User: Which surface of UPF0342 protein SPG_1313, from Streptococcus pneumoniae serotype 19F, does this antibody Fv cover?

Target: MSNIYDSANELSRGLRGLPEYKAVKAAKDAIAADAEASKIFTEYLAFQEEIQKLAQTGQMPDASFQAKMEGFGKQIQGNSLLSEFFTKQQQLAIYLSDIEKIVFEPVSELLK

Starting antibody: VH: EVTLKESGPALVKPTQTLTLTCTFSGFLLSNGHSWLGWIRQPPGKALEWLANIFSRDLKSYNPSLKNRLTISKDTSKNQVVLTMTNMDPVDTATYYCARFDVIPETVWGQGTMVTVSS VL: DIQMTQSPSSLSASVGDRVTITCLASEDIYVPLAWYQQKPGKAPKLLIYAADFLQSGVPSRFSGSGSGTDYTLTISSLQPEDFATYYCQQRLITLQTFGGGTKVEIK

Predicted structure:
Amino acid sequence: MSNIYDSANELSRGLRGLPEYKAVKAAKDAIAADAEASKIFTEYLAFQEEIQKLAQTGQMPDASFQAKMEGFGKQIQGNSLLSEFFTKQQQLAIYLSDIEKIVFEPVSELLK
Amino acid sequence: EVTLKESGPALVKPTQTLTLTCTFSGFLLSNGHSWLGWIRQPPGKALEWLANIFSRDLKSYNPSLKNRLTISKDTSKNQVVLTMTNMDPVDTATYYCARFDVIPETVWGQGTMVTVSS
Amino acid sequence: DIQMTQSPSSLSASVGDRVTITCLASEDIYVPLAWYQQKPGKAPKLLIYAADFLQSGVPSRFSGSGSGTDYTLTISSLQPEDFATYYCQQRLITLQTFGGGTKVEIK
């Protein structure tokens, strides 16, 4: 009757319907309509790639890297469109993390 | 809203290993800009940093204590665990966990008092 | 290692006085310094971040300044509720260091 791929597709459709998902999409659309917010957002996304590369190499941020991180933090707090986006994105990310834990619990049990 | 709560034993005997847990909510350590740290304060004395955990599993330790400290996270429970070996009466302190962020917020737990005594 | 030397270790002042607390780093720090207030039995409360940014909800009589190795917390007009111990902190992710604290007593 149901197979695991049908369940996964239903989950994907359900995610698009979440208020949290829709809130992030609306906030991202608002950023895209504003030139200043779009510029900062693009620069921040590029910097996020640098953070991910740093984590993959097992290195902690040095002082200059951390200063750049904090600089983006101030810019985001100073722009209401960006602040709204990151608040909504954090709420969605927490929800998705909870779903991930539920989905992968059976695998975690086997690998203990 | 970001919250943190420390838990663990109130009394530990000398030479035993202390295990403290920080249970947190309202953020993910994988967000790329938050870190969680442990700080202690002996009665009547200054704050002393113990350890940080950043991102997935990047860790740093107070150099004078690093041979005694281990910090780890349990992502399934939103918990960070600090283990400190070979406890001594001079380690009697209030132990705090705190969340630091480059988006300038810092949130501290209430702290948990740990007494090391025979 | 970065050491934070905080001075004075204690002081007494009258309500309305201007109070200055200093924090000296053993080497230049890139990451801006934070200041905390701690009252007995309580966790520290963030007052100043990034050396000179006032945290939301903190009275405007508090201010911070400094760069490099020399940092200052100023209370422009001391109030009775400002009786507390104050700490500076450099908060580099790889190494965090607190100053030794300054106990402020109201005469």

Reply: It covers a loop around Met60, a helical stretch from Ala63 to Gln77, and another from Gln90 to Ser97. All structures and binding outcomes here come from computed models of the complex, not from measurement. Antibody residues are marked HC (heavy chain) or LC (light chain), and unmarked residues are the target's. Numbering is sequential along each chain.

User: What happens in the first round, with HC F54M/V102H and LC R91S?

Reply: The design ranks far worse. Originally, HC Phe54 rests against Met60, Pro61 and Met69, HC Val102 meets Met69 and Glu70, and LC Arg91 has a backbone hydrogen bond with Gln66. The variant has no reliable placement, so no single replacement can be blamed.

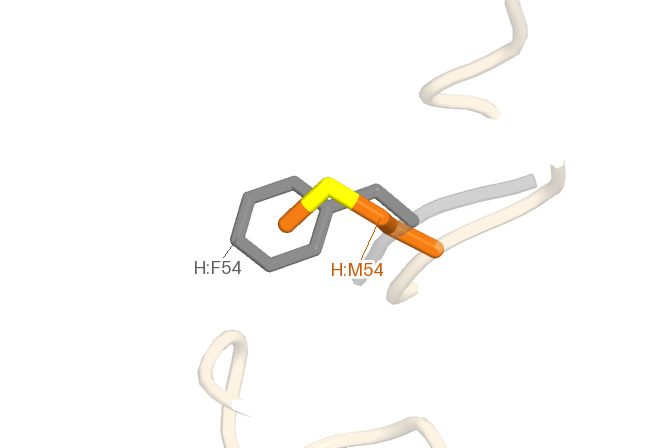
HC F54M, with the old binder overlaid on the new pose, the old side chain gray and the new orange; target residues, otherwise blue, are too distant to draw. In every panel, a dashed line is a polar contact in that particular model; the description keeps to bonds found in a majority of the models.

User: And HC L28S/S60A/T106E?

Reply: Computed binding goes down, and the pose is uncertain. HC Leu28 normally lies along Ala93, Ile94 and Ser97, while the other two positions hardly engage. Serine may be too small and polar for that patch.

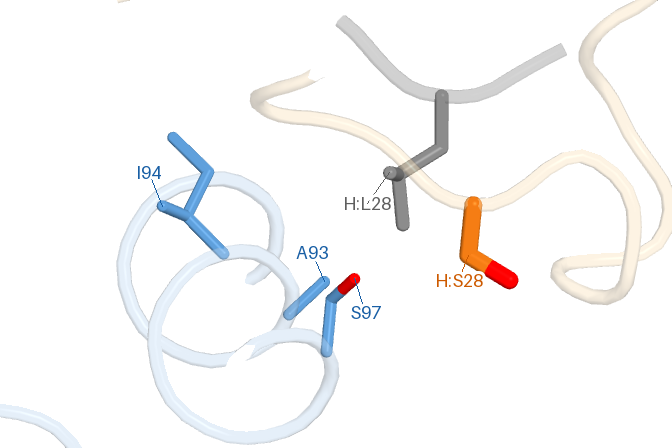
HC L28S with Ala93, Ile94 and Ser97.

User: What about HC L28I/F54I with LC L92A?

Reply: It ranks far lower, with no dependable pose. The replacements alter side chains facing the Ala93 patch, the Met60 loop and Ala63. All remain nonpolar, which suggests that shape and size matter too.

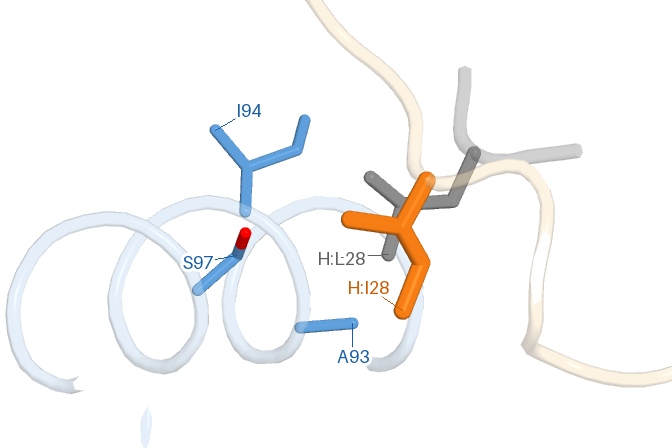
HC L28I with Ala93, Ile94 and Ser97.

User: LC I93E alone?

Reply: It is predicted to destabilize the complex greatly. LC Ile93 sits against Met60 and Gln66, with a backbone hydrogen bond to the latter. The variant cannot be placed confidently, but a charge beside nonpolar Met60 is probably costly.

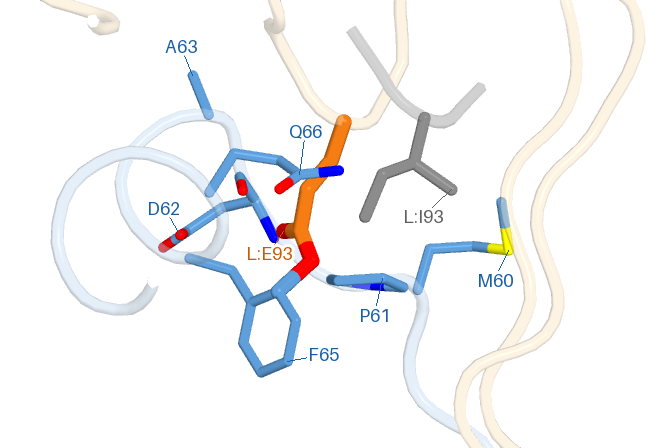
LC I93E with the stretch from Met60 to Gln66.

User: HC I103V?

Reply: This ranks slightly better and becomes the current lead. Isoleucine grazes Gly73 and Gln77, whereas valine, one carbon smaller, grazes only Gly73. Such faint contacts do not explain the gain.

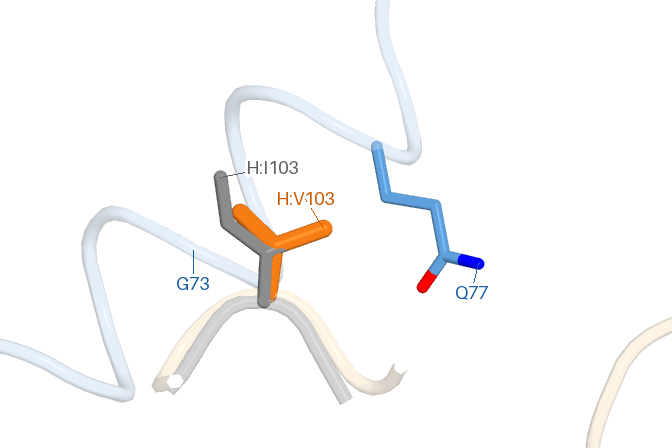
HC I103V with Gly73 and Gln77.

User: On that lead, what does LC V31S/A50W/I93S do?

Reply: It underperforms in silico. LC Trp50 spreads over Glu70, Gly73, Lys74 and Gln77, where alanine only brushes Lys74. However, both serines give up close contact with Gln66, LC Ser93 leaves Met60, and the pose shifts, taking HC Phe54 off Pro61 and Met69. Those losses seem to outweigh the new surface.

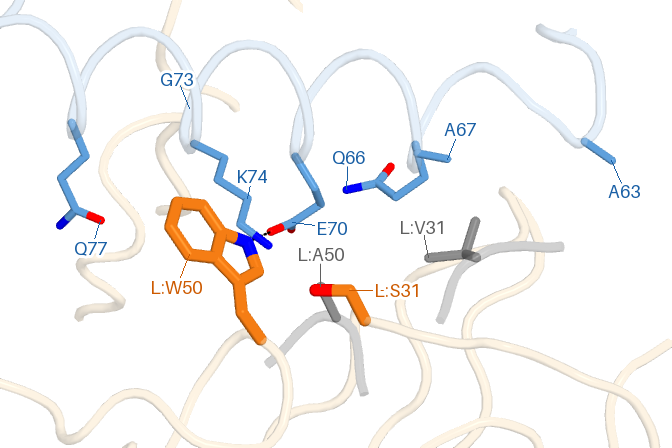
LC V31S/A50W with Gln66, Glu70, Lys74 and Gln77.

User: HC S55V?

Reply: It ranks lower. Valine fits against Ala55 more closely than serine, but HC Leu28 loses Ala93 and LC Ile93 loses Met60. The cost may lie in those distant changes, despite new hydrogen bonds from the first HC loop.

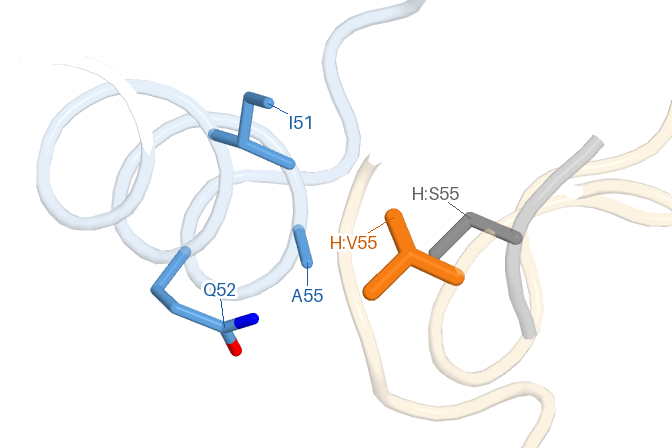
HC S55V with Ile51, Gln52 and Ala55.

User: How does HC G32V fare?

Reply: Computed binding drops. Glycine skims Ile51 and Met69, while valine meets Gln52. The added bulk may displace the loop, since HC Gly26 loses its backbone hydrogen bond with Gln90 and HC Leu28 leaves Ala93.

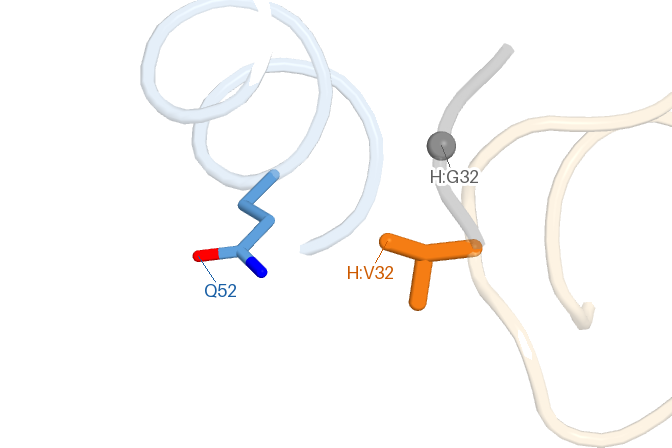
HC G32V with Gln52, the old binder overlaid on the new pose.

User: HC L28S with LC Y30H/F53Y?

Reply: The variant ranks far worse and has no trustworthy pose. In the current lead, HC Leu28 covers Ala93 and Ser97, LC Tyr30 touches Ala63, and LC Phe53 lies against Lys74. Disturbing three separate patches together may be too much.

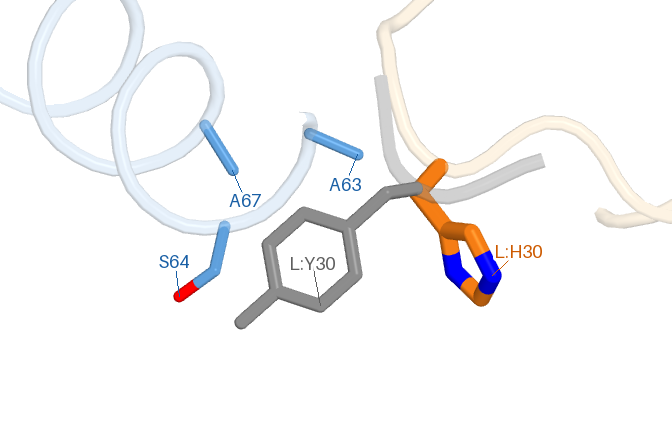
LC Y30H with Ala63, Ser64 and Ala67.

User: HC F27T?

Reply: It is predicted to destabilize the complex. Phenylalanine only brushes Gln90 and Ile94. Threonine reaches Ala93, but HC Leu28 loses Ala93 and Ser97, and HC Gly26 loses Gln90. The ring may help hold its neighbours in position.

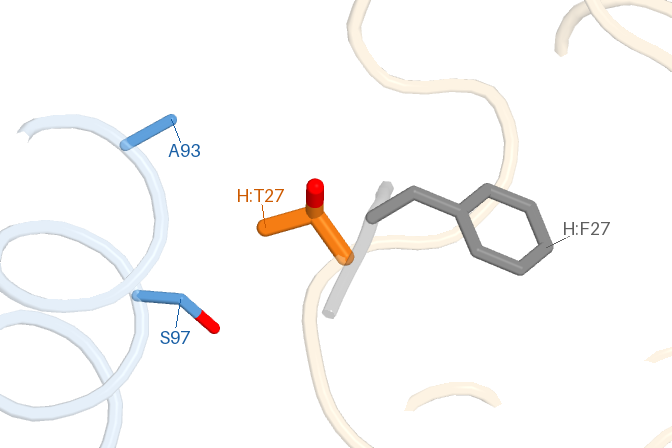
HC F27T with Ala93 and Ser97, the old binder overlaid on the new pose.

User: LC P32I/F53Y/R91D?

Reply: The ranking is essentially unchanged, so the current lead stays. LC Ile32 reaches Ala63, Gln66, Ala67 and Glu70, where proline has no consistent contact, and LC Tyr53 adds Gln77. LC Asp91 keeps the backbone bond with Gln66 but puts a negative charge near Glu70, perhaps offsetting those gains.

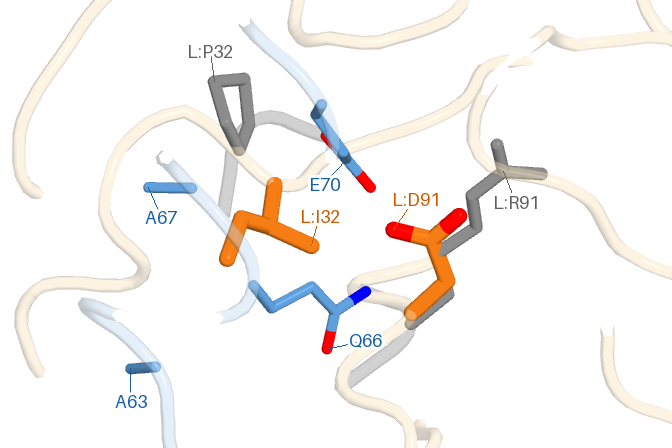
LC P32I/R91D with Ala63, Gln66, Ala67 and Glu70.

User: HC L28S with LC Y30H/L92D?

Reply: Computed binding falls sharply. The replacements remove the leucine on Ala93 and Ser97 and change two side chains touching Ala63. Polar substitutes probably suit these alanines poorly, though the new pose is too uncertain to tell.

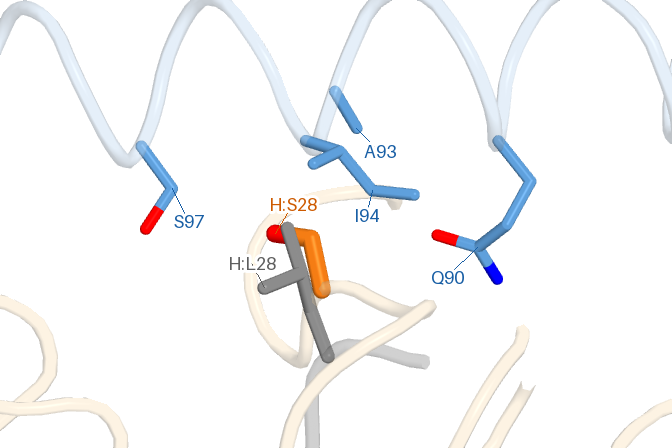
HC L28S with Gln90, Ala93, Ile94 and Ser97.

User: What comes of a round with HC S60A/P104L/E105D?

Reply: It outperforms the current lead in silico and takes its place. Where proline rests on Gln77, HC Leu104 forms a backbone hydrogen bond with it and reaches Phe86 and Gln90. HC Arg99 also gains a hydrogen bond to Gln90. HC Ala60 still only grazes Met60, and HC Asp105 makes no lasting contact. Leucine's reach and freer backbone are a plausible cause, though not an isolated one.

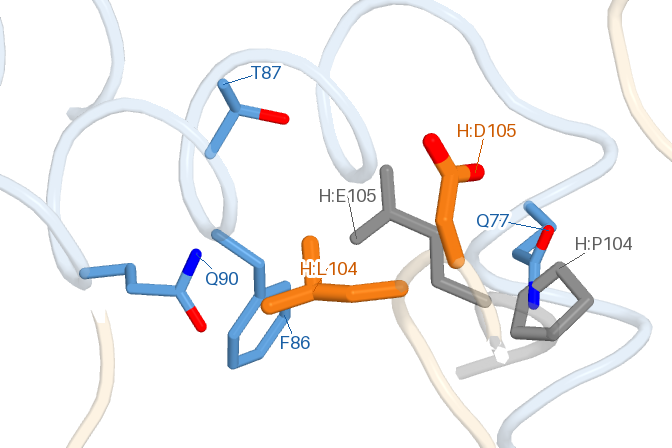
HC P104L/E105D with Gln77, Phe86 and Gln90, the old binder overlaid on the new pose.

User: From there, HC L28S/V102I/V103I?

Reply: That ranks worse. HC Ser28 lets go of Ala93, Ile94 and Ser97. HC Ile102 keeps Met69 and Glu70, while its backbone bond with Gln77 passes to HC Ile103, which also adds Tyr44. The uncovered leucine patch is a likely cost.

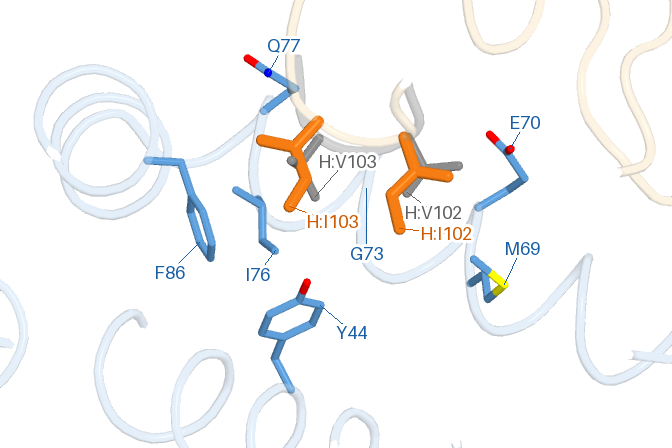
HC V102I/V103I with Tyr44, Met69, Gln77 and Phe86.

User: HC G32S/V102I with LC R91D?

Reply: Computed binding holds about level, and the current lead stays. HC Ser32 gains a hydrogen bond to Gln48, but HC Ile102 loses Glu70 and Gln77, and LC Asp91 trades a salt bridge with Glu70 for a like-charge pairing. Gains and losses appear to cancel.

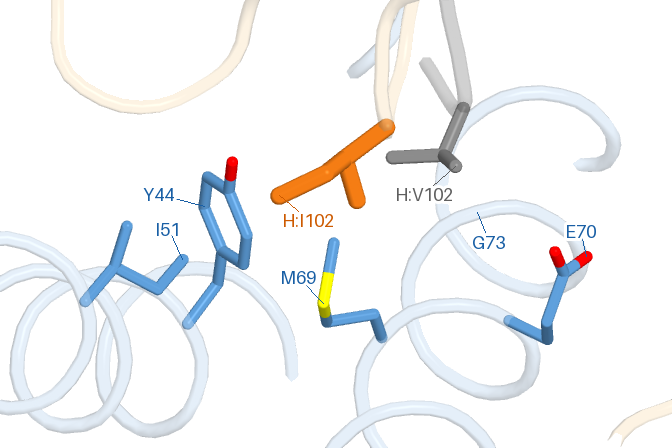
HC V102I with Tyr44, Ile51, Met69 and Glu70.

User: HC V102I with LC F53Y/R91D?

Reply: This combination ranks far lower. HC Ile102 and LC Asp91 lose their interactions with Glu70, LC Tyr53 keeps Lys74 but leaves Gln77 and Gly78, and HC Leu28 slips off Ile94 and Ser97. Each replacement also appears in a neutral round, so the damage seems to depend on context.

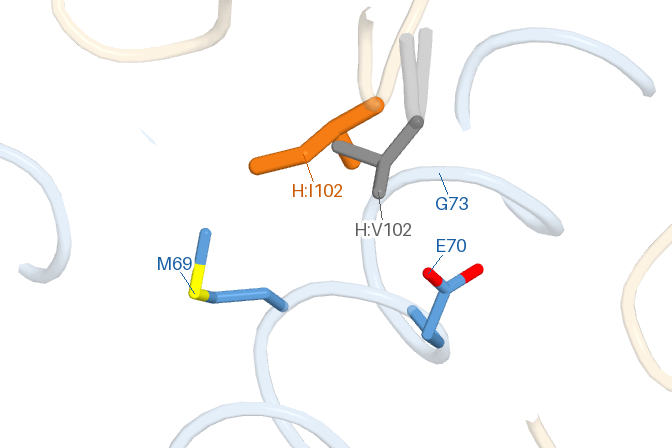
HC V102I with Met69, Glu70 and Gly73.

User: HC S55I with LC Q55E/T94S?

Reply: It ranks higher and becomes the current lead. HC Ile55 presses on Ala55, which serine only brushes, and HC Arg56 and HC Leu58 join it there. LC Glu55 still grazes Gln77, and LC Ser94 keeps Met60. Fuller cover of Ala55 may help, but HC S55V also touches it and ranks lower, so isoleucine's shape or the LC replacements may matter.

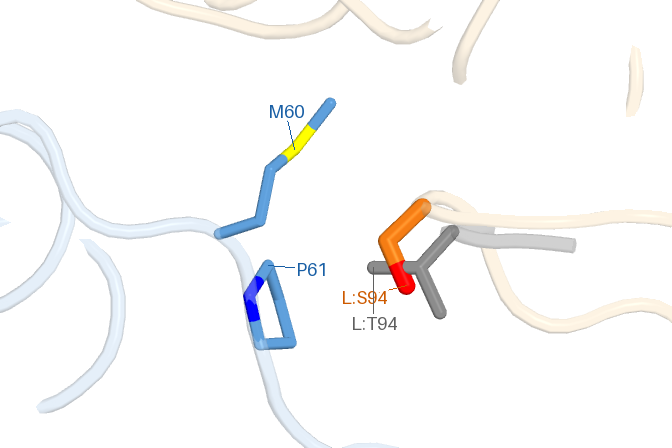
LC T94S with Met60 and Pro61.

User: Which design is best overall?

Reply: The one carrying HC S55I/S60A/I103V/P104L/E105D and LC Q55E/T94S. It ranks far better than the start, and its interface is confidently predicted.

Final antibody: VH: EVTLKESGPALVKPTQTLTLTCTFSGFLLSNGHSWLGWIRQPPGKALEWLANIFIRDLKAYNPSLKNRLTISKDTSKNQVVLTMTNMDPVDTATYYCARFDVVLDTVWGQGTMVTVSS VL: DIQMTQSPSSLSASVGDRVTITCLASEDIYVPLAWYQQKPGKAPKLLIYAADFLESGVPSRFSGSGSGTDYTLTISSLQPEDFATYYCQQRLISLQTFGGGTKVEIK

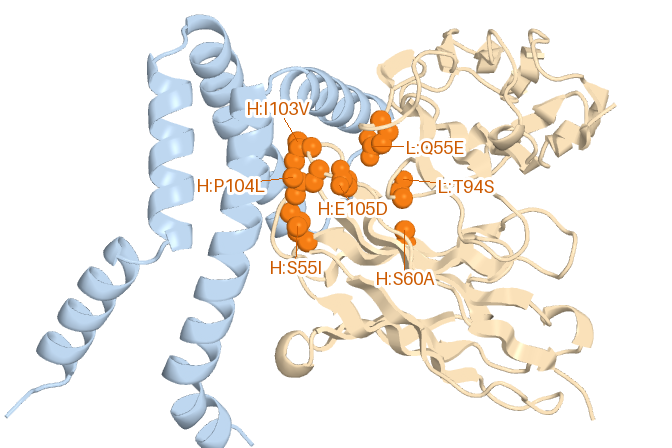
The final complex, with the target pale blue, the binder pale orange and changed side chains as orange spheres.

User: What does this target want from a binder?

Reply: The predictions favor nonpolar side chains on several patches at once. HC Phe54, HC Leu58 and LC Ile93 surround Met60, HC Ile55 covers Ala55, and HC Leu28 lies along Ala93, Ile94 and Ser97. Between them, HC Val102 meets Met69, while HC Val103 and HC Leu104 reach Phe86.

Polar partners complete the modelled interface: hydrogen bonds with Gln66, Gln77 and Gln90, and salt bridges from LC Arg91 to Glu70 and LC Asp52 to Lys74.

The predictions disfavor glutamate at LC 93, threonine at HC 27, and valine at HC 32 or HC 55. Every variant that replaces HC Leu28 or HC Phe54 also ranks lower, although always alongside other replacements. Avoid adding a local contact at the expense of the established patches.